Reading a helical minibinder against a type B sorting domain

The target is a T9SS type B sorting domain-containing protein from the marine bacterium Aureivirga marina, and the sequence used here may be only one domain of it. Domains of this family sit at the C-terminus of proteins and mark them for export by the type IX secretion system.

Target sequence: GGGCENPVLAFGVIDFPKYFTPNNDGIHDVWKIQGLESGDYESIEIYIFDRYGKVITKLDPQTGWNGLSLRGNPLPSTDYWFTLDIVKKVGRLDDGSAVNRRFTRKGHFSLIRR

The site combines strand and loop. E45, Y47, F49, I56, T57, K58, D85 and R102 lie in strands, while R51, Y52, G53, K54, V55, L70 and R71 lie in loops. It therefore offers aromatic rings (Y47, F49, Y52), aliphatic side chains (V55, I56, L70) and a good deal of positive charge (R51, K54, K58, R71, R102), with E45 and D85 as acidic exceptions.

The binder is an 83-residue helical minibinder.

Starting binder sequence: NEEEEEVYFRRQARAAYLRPEISLEERKRAYRRVIRYFAKKGRKEAAIRMSEDLKDAARIILGDRSEEILKFIDEYLKKVLNQ

In silico complex, binder last:
Amino acid sequence: GGGCENPVLAFGVIDFPKYFTPNNDGIHDVWKIQGLESGDYESIEIYIFDRYGKVITKLDPQTGWNGLSLRGNPLPSTDYWFTLDIVKKVGRLDDGSAVNRRFTRKGHFSLIRR
Amino acid sequence: NEEEEEVYFRRQARAAYLRPEISLEERKRAYRRVIRYFAKKGRKEAAIRMSEDLKDAARIILGDRSEEILKFIDEYLKKVLNQ
């Protein structure tokens, strides 16, 4: 029948929050891409960048980003950018080699400190 | 101005500089080009800043595998600043 060729259907619904508020009140304290836990992925790579294009960190998709630099210093209230690169195995060829589908996304979000 | 040009290079080269799958030689070529660009224009401070940014990126991307590229960046920067 009609197989799914749409990358969104192959990876489920992935959602990218527009902002977060890392003020330790337990609400939106981290920026975390939603929907990644529902997939069985071969690889997930997420990077965060500042407005100058400097890479800030590589994200753990399970924990998200708390708005700190790698040295633990709070970063300012402004916009940040991300890249997402995920790979899912979707089958095997007759010779046993894997068939993979790749999904990439870029976007931005706001860090808001009150 | 100088800062705008540095931002331009970071943004234009971002995917190539940050991809973990490129070979060490490809990474060296990409990083050398950025450093050389500013050094050839006599912009020593910009070459130094870009080199530090590239080392930070390499540490983030490669982790424990970054030692060789960090050494390359330092050695190349020293070479071009001294002629």
């Amino acid at each position: 029948g009609g197989g799914c060729e749409n990358p969104v259907l192959a990876f489920g619904v992935i959602d990218f929050p527009k902002y977060f508020t890392p003020n330790n009140d337990g609400i939106h304290d981290v920026w975390k891409i939603q929907g990644l836990e529902s997939g069985d992925y071969e690889s997930i790579e997420i990077y965060i960048f500042d407005r100058y294009g400097k890479v800030i960190t590589k994200l753990d998709p399970q924990t998200g980003w708390n708005g700190l630099s790698l040295r633990g210093n709070p970063l300012p209230s402004t916009d940040y950018w991300f890249t997402l690169d995920i790979v899912k195995k979707v089958g095997r060829l007759d010779d046993g080699s894997a068939v993979n589908r790749r999904f990439t996304r870029k976007g931005h979000f706001s860090l808001i400190r009150r | 101005n100088e800062e705008e040009e540095e931002v331009y290079f970071r943004r234009q080269a971002r995917a190539a500089y940050l991809r973990p799958e490129i070979s060490l030689e490809e990474r060296k070529r990409a990083y050398r080009r950025v450093i050389r660009y500013f050094a050839k224009k006599g912009r020593k401070e910009a070459a130094i800043r870009m080199s530090e940014d590239l080392k930070d990126a390499a540490r983030i991307i490669l982790g424990d595998r970054s030692e060789e590229i960090l050494k390359f960046i330092d050695e190349y920067l020293k070479k071009v600043l001294n002629q």

Every structure and every effect on binding described here is inferred by computation, and none has been observed in an experiment. For the starting binder, the model gives no placement on the target reliable enough to read contacts from. It serves as the first current lead.

The first mutant carries R14→F in helix 1 and R59→E in helix 3. The pair was evaluated for its effect on binding to the target, and the predicted call is favorable. F14 now lies against Y52, G53 and K54, whereas E59 has no lasting contact with the target. An aromatic side chain plausibly suits this loop better than another positive charge beside K54, but the two edits are not separated. The mutant becomes the current lead.

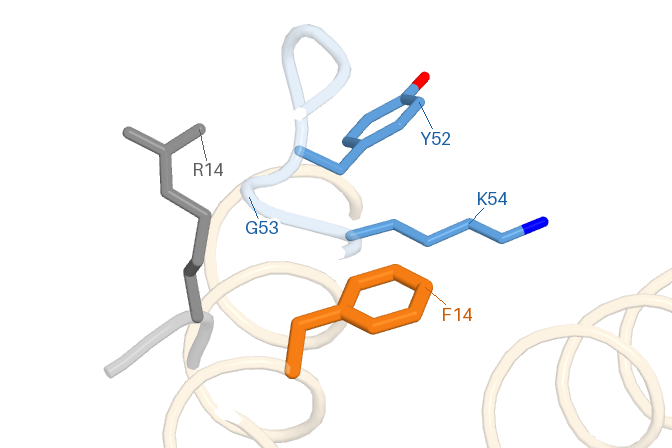
Close-up of R14→F, with the old side chain gray, the new one orange and target residues Y52, G53 and K54 blue. In every panel, a dashed line is a polar contact in that particular model; the text goes by what most predictions agree on, which may be fewer bonds.

The next mutant combines R11→E in helix 1 with D53→Q in helix 3. With both edits, the binder is predicted to hold the target far less firmly. In the current lead, the R11 side chain hydrogen-bonds to the backbone of R51 and touches Y52, while D53 contacts K54 and forms a salt bridge with it. The mutant's own placement is too uncertain to read. Q53 has no charge to offer K54, which may contribute, though either edit could be to blame. The current lead stays.

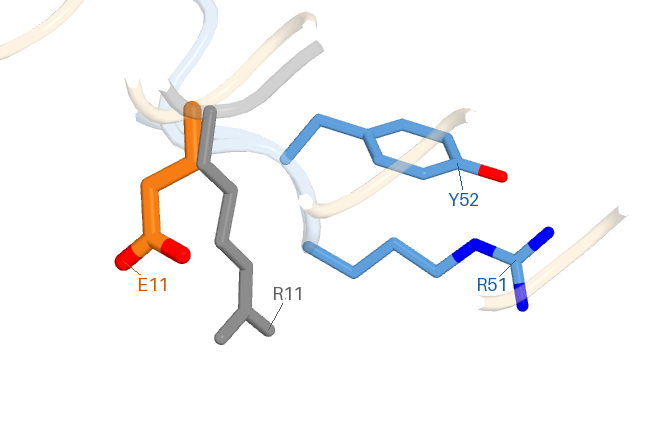
Close-up of R11→E beside target residues R51 and Y52.

L18→F enlarges a side chain in helix 1. The edit likely disfavors complex formation, by a plain margin in the prediction. L18 rests against F49 on the target, and no dependable position can be given for F18. The larger ring may simply fit less well here. The current lead is unchanged.

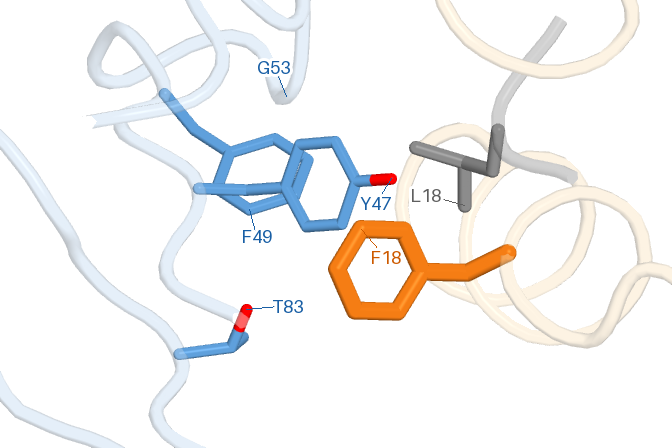
Close-up of L18→F, with target residues Y47, F49, G53 and T83.

The same position is then changed to lysine, L18→K. Curator note — with L18→K in place, the binder plausibly binds the target much better, as modelled. K18 keeps the contact with F49 and adds one with G53, and I60 in helix 3 now reaches K58. A long side chain with a charged end may suit a position at the rim of the site, where it can touch F49 and still meet water. This mutant becomes the current lead.

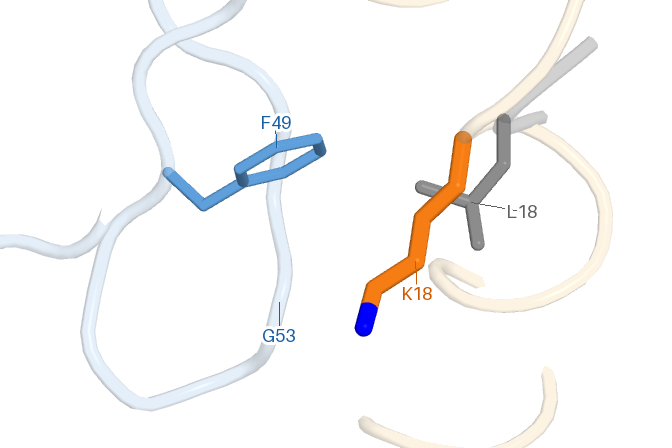
Close-up of L18→K, with target residues F49 and G53.

V7→T in helix 1 is paired with R19→Y in the loop that follows. The pair was evaluated for its effect on binding to the target, and the predicted call is unfavorable. T7 still touches Y52, as V7 did. R19 sat near R102, a clash of like charges, and Y19 removes it without gaining a lasting contact. Relieving that repulsion might have been expected to help, so the contacts do not explain the result. The current lead stays.

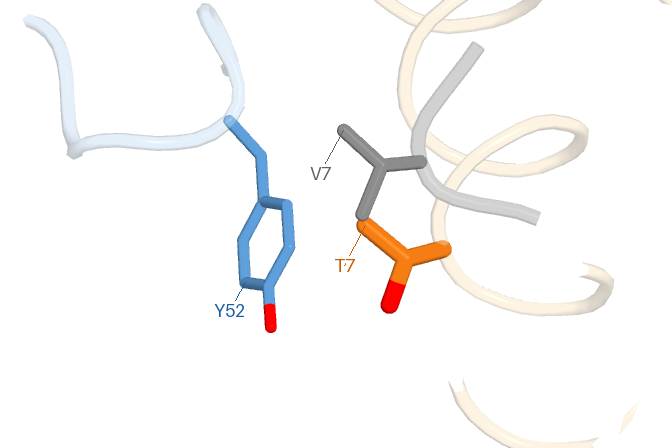
Close-up of V7→T beside target residue Y52.

A57→W puts the largest natural side chain into helix 3. With A57→W, the binder is predicted to hold the target far less firmly. A57 only grazes V55, and the mutant yields no placement that can be trusted. Sheer bulk is the likely problem, since alanine's slight contact suggests little spare room. The current lead is kept.

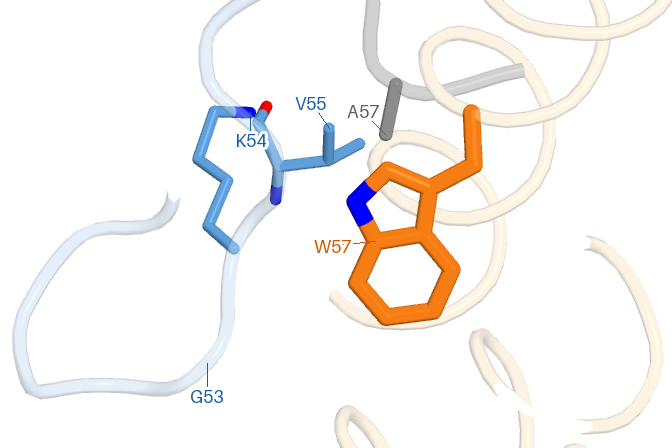
Close-up of A57→W, with target residues G53, K54 and V55.

K18→S shortens the helix 1 side chain introduced earlier. The edit likely leaves complex formation unaffected, according to the prediction. K18 touches F49 and G53, while S18 makes only slight contact with F49. The lysine's reach and charge thus seem dispensable in this pose, and a polar side chain of either size is tolerated. The current lead keeps K18.

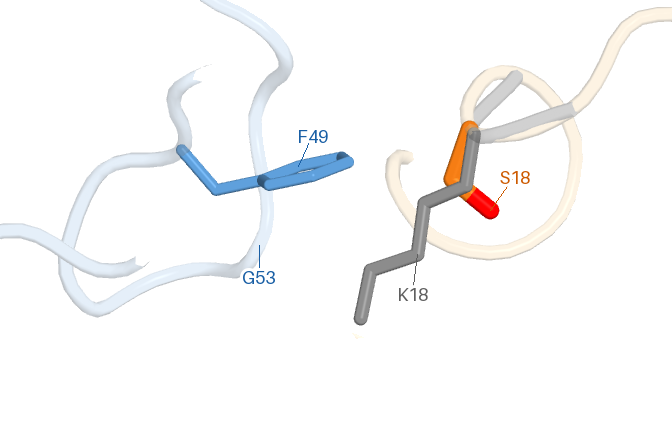
Close-up of K18→S, with target residues F49 and G53.

V7→R brings a positive charge to helix 1. Curator note — with V7→R in place, the binder plausibly binds the target much worse, as modelled. R7 still touches Y52, but its neighbors suffer: R11 loses its hydrogen bond to the backbone of R51, and F14 loses Y52. The longer, charged side chain may be crowding out those contacts. The current lead stays.

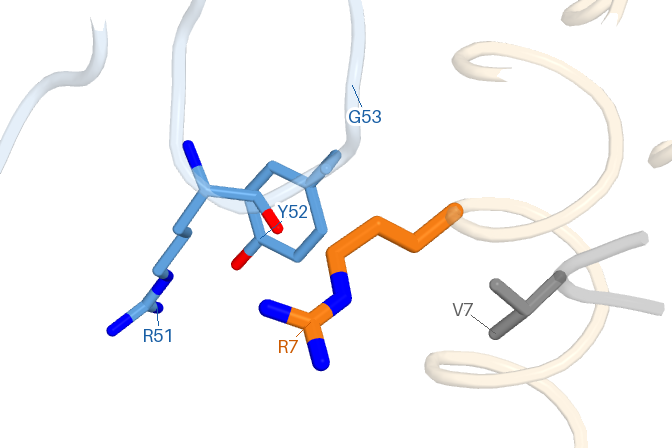
Close-up of V7→R near target residues R51, Y52 and G53.

Two helix 3 edits follow together, D53→W and A57→N. The pair was evaluated for its effect on binding to the target, and the predicted call is strongly unfavorable. D53 holds K54 through contact and a salt bridge, and A57 brushes V55, but the mutant has no placement firm enough to compare. Tryptophan cannot replace the lost negative charge, a likely part of the cause, though A57→N may share in it. The current lead remains.

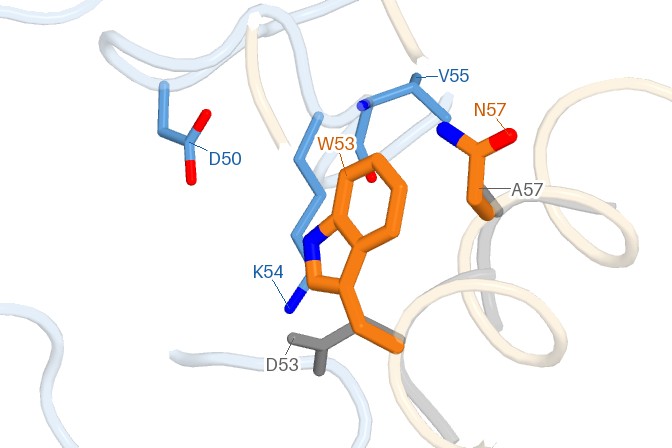
Close-up of D53→W and A57→N, with target residues D50, K54 and V55.

R11→A in helix 1 is joined by I60→E in helix 3. With both edits, the binder is predicted to hold the target far less firmly. R11 supplies the hydrogen bond to the backbone of R51, and I60 touches Y47, V55, I56, T57, K58 and L70. No reliable contacts can be read for the mutant. A charged glutamate is probably a poor replacement in so greasy a spot, but the loss of R11 may matter too. The current lead stays.

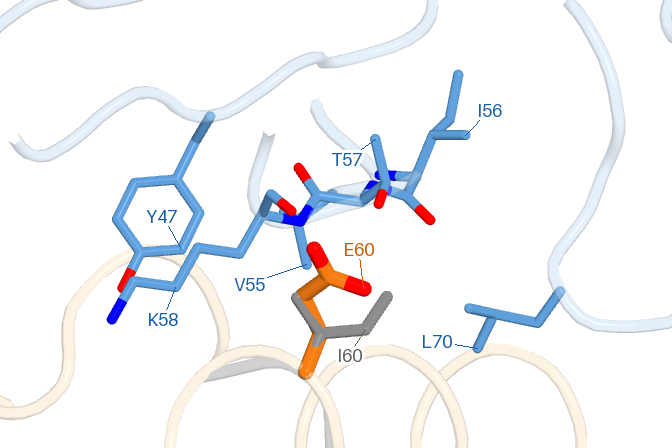
Close-up of I60→E among target residues Y47, V55, I56, T57, K58 and L70.

I60→L is a far gentler change at that position. The edit likely disfavors complex formation, by a plain margin in the prediction. L60 keeps V55, T57 and L70 but gives up Y47, I56 and K58. Since both side chains are hydrophobic and equal in size, shape is the likely difference. The current lead keeps I60.

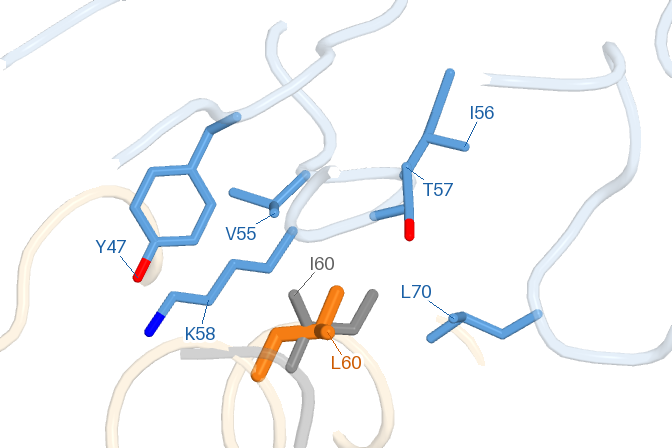
Close-up of I60→L among target residues Y47, V55, I56, T57, K58 and L70.

K18→R in helix 1 comes with D56→S in helix 3. Curator note — with these edits in place, the binder plausibly binds the target worse, as modelled. R18 still touches F49 but no longer G53, while S56 loses the salt bridge that D56 makes with R71. Losing that charge pair is a reasonable suspect, although the edits were not tested apart. The current lead stays.

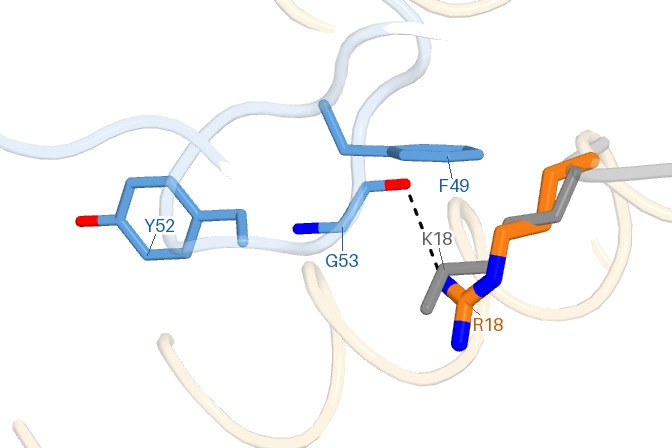
Close-up of K18→R, with target residues F49, Y52 and G53.

R11→E and K18→L both fall in helix 1. The pair was evaluated for its effect on binding to the target, and the predicted call is strongly unfavorable. The binder shifts on the site. E11 has no lasting contact, L18 meets Y47 instead of F49 and G53, F14 trades Y52 for F49, and R10 gains G53 and K54. These gains evidently do not compensate, perhaps because the R11 hydrogen bond is gone. The current lead is unchanged.

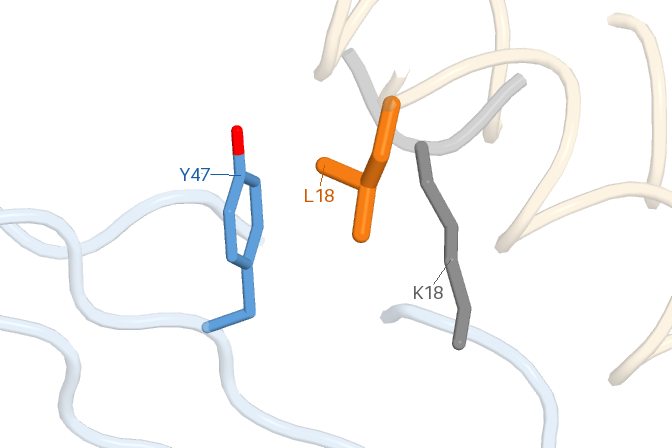
Close-up of K18→L beside target residue Y47.

D56→E and I60→S change two helix 3 positions at once. With both edits, the binder is predicted to hold the target far less firmly. D56 pairs with R71 and I60 fills the greasy patch, but the mutant's placement is too unsure to show what survives. Glutamate keeps the negative charge, so the small, polar serine is the likelier weakness, though this is not isolated. The current lead stays.

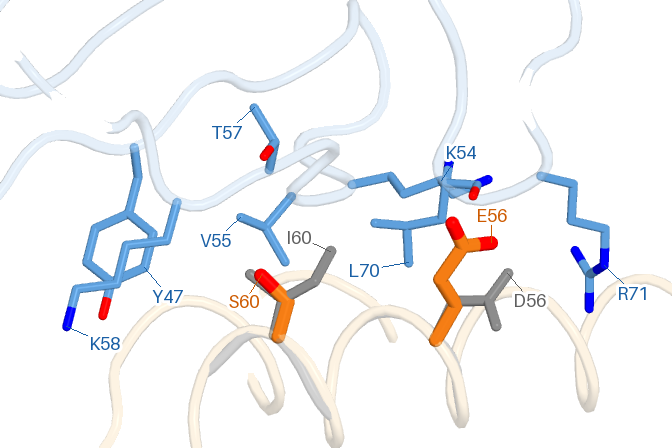
Close-up of D56→E and I60→S, with target residues Y47, K54, V55, T57, K58, L70 and R71.

R10→M in helix 1 is combined with D56→Q in helix 3. The pair likely disfavors complex formation, and the predicted loss is large. R10 touches Y52 and D56 pairs with R71, but neither replacement can be placed with confidence. Each edit removes a charge, and the neutral glutamine cannot form the salt bridge with R71. Which loss weighs more is unknown. The current lead remains.

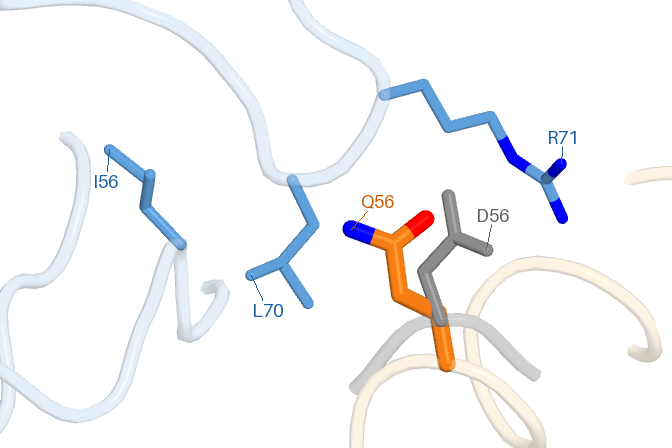
Close-up of D56→Q, with target residues I56, L70 and R71.

F14→L in helix 1 and D53→L in helix 3 come next. Curator note — with these edits in place, the binder plausibly binds the target much worse, as modelled. F14 lies against Y52, G53 and K54, and D53 pairs with K54, but the mutant gives no trustworthy contacts. Leucine lacks both the ring of F14 and the charge of D53, and either absence could matter. The current lead stays.

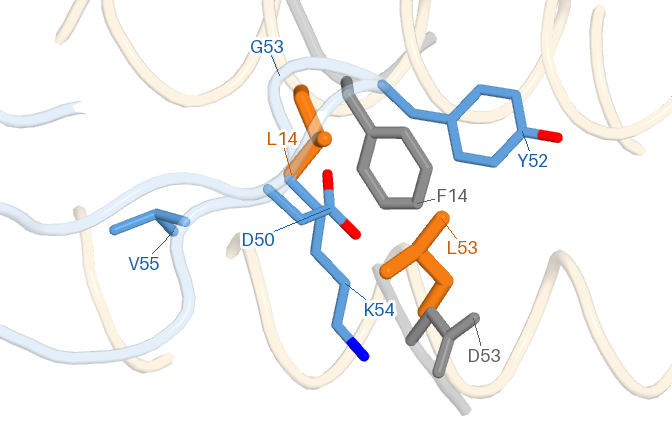
Close-up of F14→L and D53→L, with target residues D50, Y52, G53, K54 and V55.

R11→F in helix 1 is paired with E52→R in helix 3. The pair was evaluated for its effect on binding to the target, and the predicted call is strongly unfavorable. The binder shifts again. F11 touches only G53, and F14 loses Y52, G53 and K54. R10 gains G53 and K54, along with a side-chain hydrogen bond to the backbone of Y52. Position 52 has no lasting contact before or after. Phenylalanine cannot replace the hydrogen bond R11 made, which may contribute. The current lead is kept.

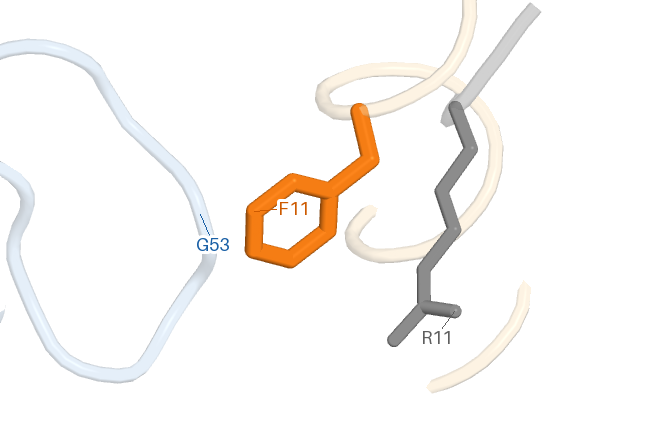
Close-up of R11→F beside target residue G53.

I22→A lies in a loop and F72→D in helix 4. With both edits, the binder is predicted to hold the target more firmly, by a plain margin. Neither position has a lasting target contact before or after, yet the binder shifts. R11 loses R51 and Y52, F14 leaves Y52, and R10 takes up the hydrogen bond to the backbone of Y52 and touches G53 and K54. Similar R10 contacts accompanied losing mutants, so they do not explain the gain, and the edits cannot be ranked against each other. This mutant becomes the current lead.

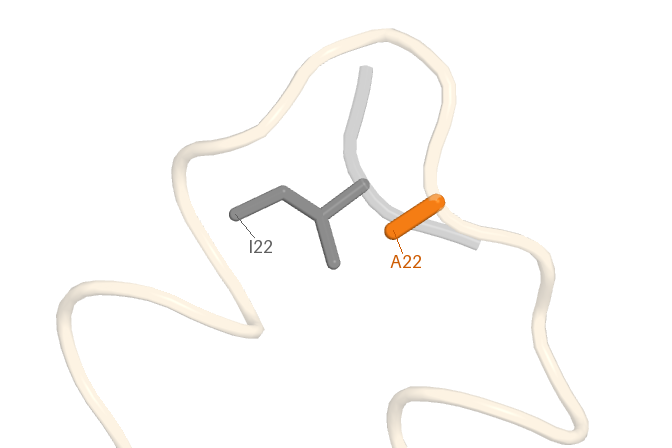
Close-up of I22→A, where no target residue is close enough to be drawn.

That last mutant is the best design overall, predicted to bind far better than the starting binder. It carries R14→F, L18→K, I22→A, R59→E and F72→D.

Final binder sequence: NEEEEEVYFRRQAFAAYKRPEASLEERKRAYRRVIRYFAKKGRKEAAIRMSEDLKDAAEIILGDRSEEILKDIDEYLKKVLNQ

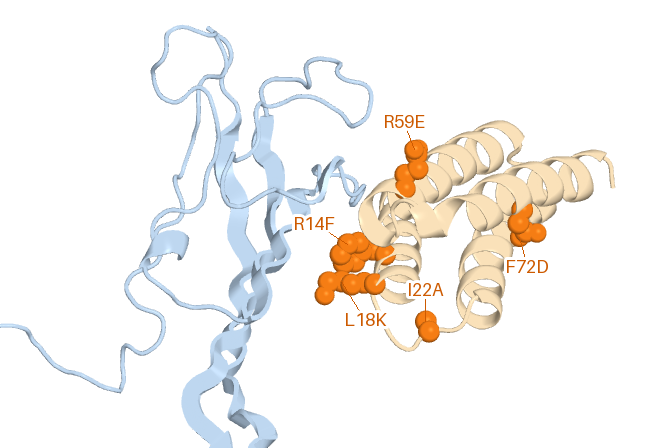
The whole final complex, with the target pale blue, the binder pale orange and the side chains that differ from the start shown as orange spheres.

Its modelled interface is confident, and it shows what the predictions favor. The center wants a hydrophobic side chain at position 60, where I60 touches Y47, V55, I56, T57, K58 and L70. Leucine alone is predicted to be worse there, and serine and glutamate appear only in strongly losing pairs. Position 57 should stay small, since tryptophan alone costs a great deal. Position 14 favors phenylalanine, which ends against Y47, F49 and V55, though its gain and its loss were both seen alongside other edits.

The basic loop wants acids facing it. D53 pairs with K54, D56 with K54 and R71, and E59 with R71. Every replacement of D53 or D56 came with a second edit and lost, so their importance is likely rather than proven. At the Y52 loop, V7 and E3 touch the ring, and arginine at position 7 is predicted to be very harmful. An arginine that hydrogen-bonds to the loop's backbone also recurs, first R11 and finally R10, but its value was never isolated.

Position 18 favors a polar side chain: lysine is predicted to be far better than leucine, serine about equals lysine, and phenylalanine is worse than leucine. In the final model K18 pairs with E45 and D85, though R102 sits nearby with the same charge. Above all, the predictions advise against bulk at 57, positive charge at 7, polar groups at 60 and the loss of the acids facing K54 and R71.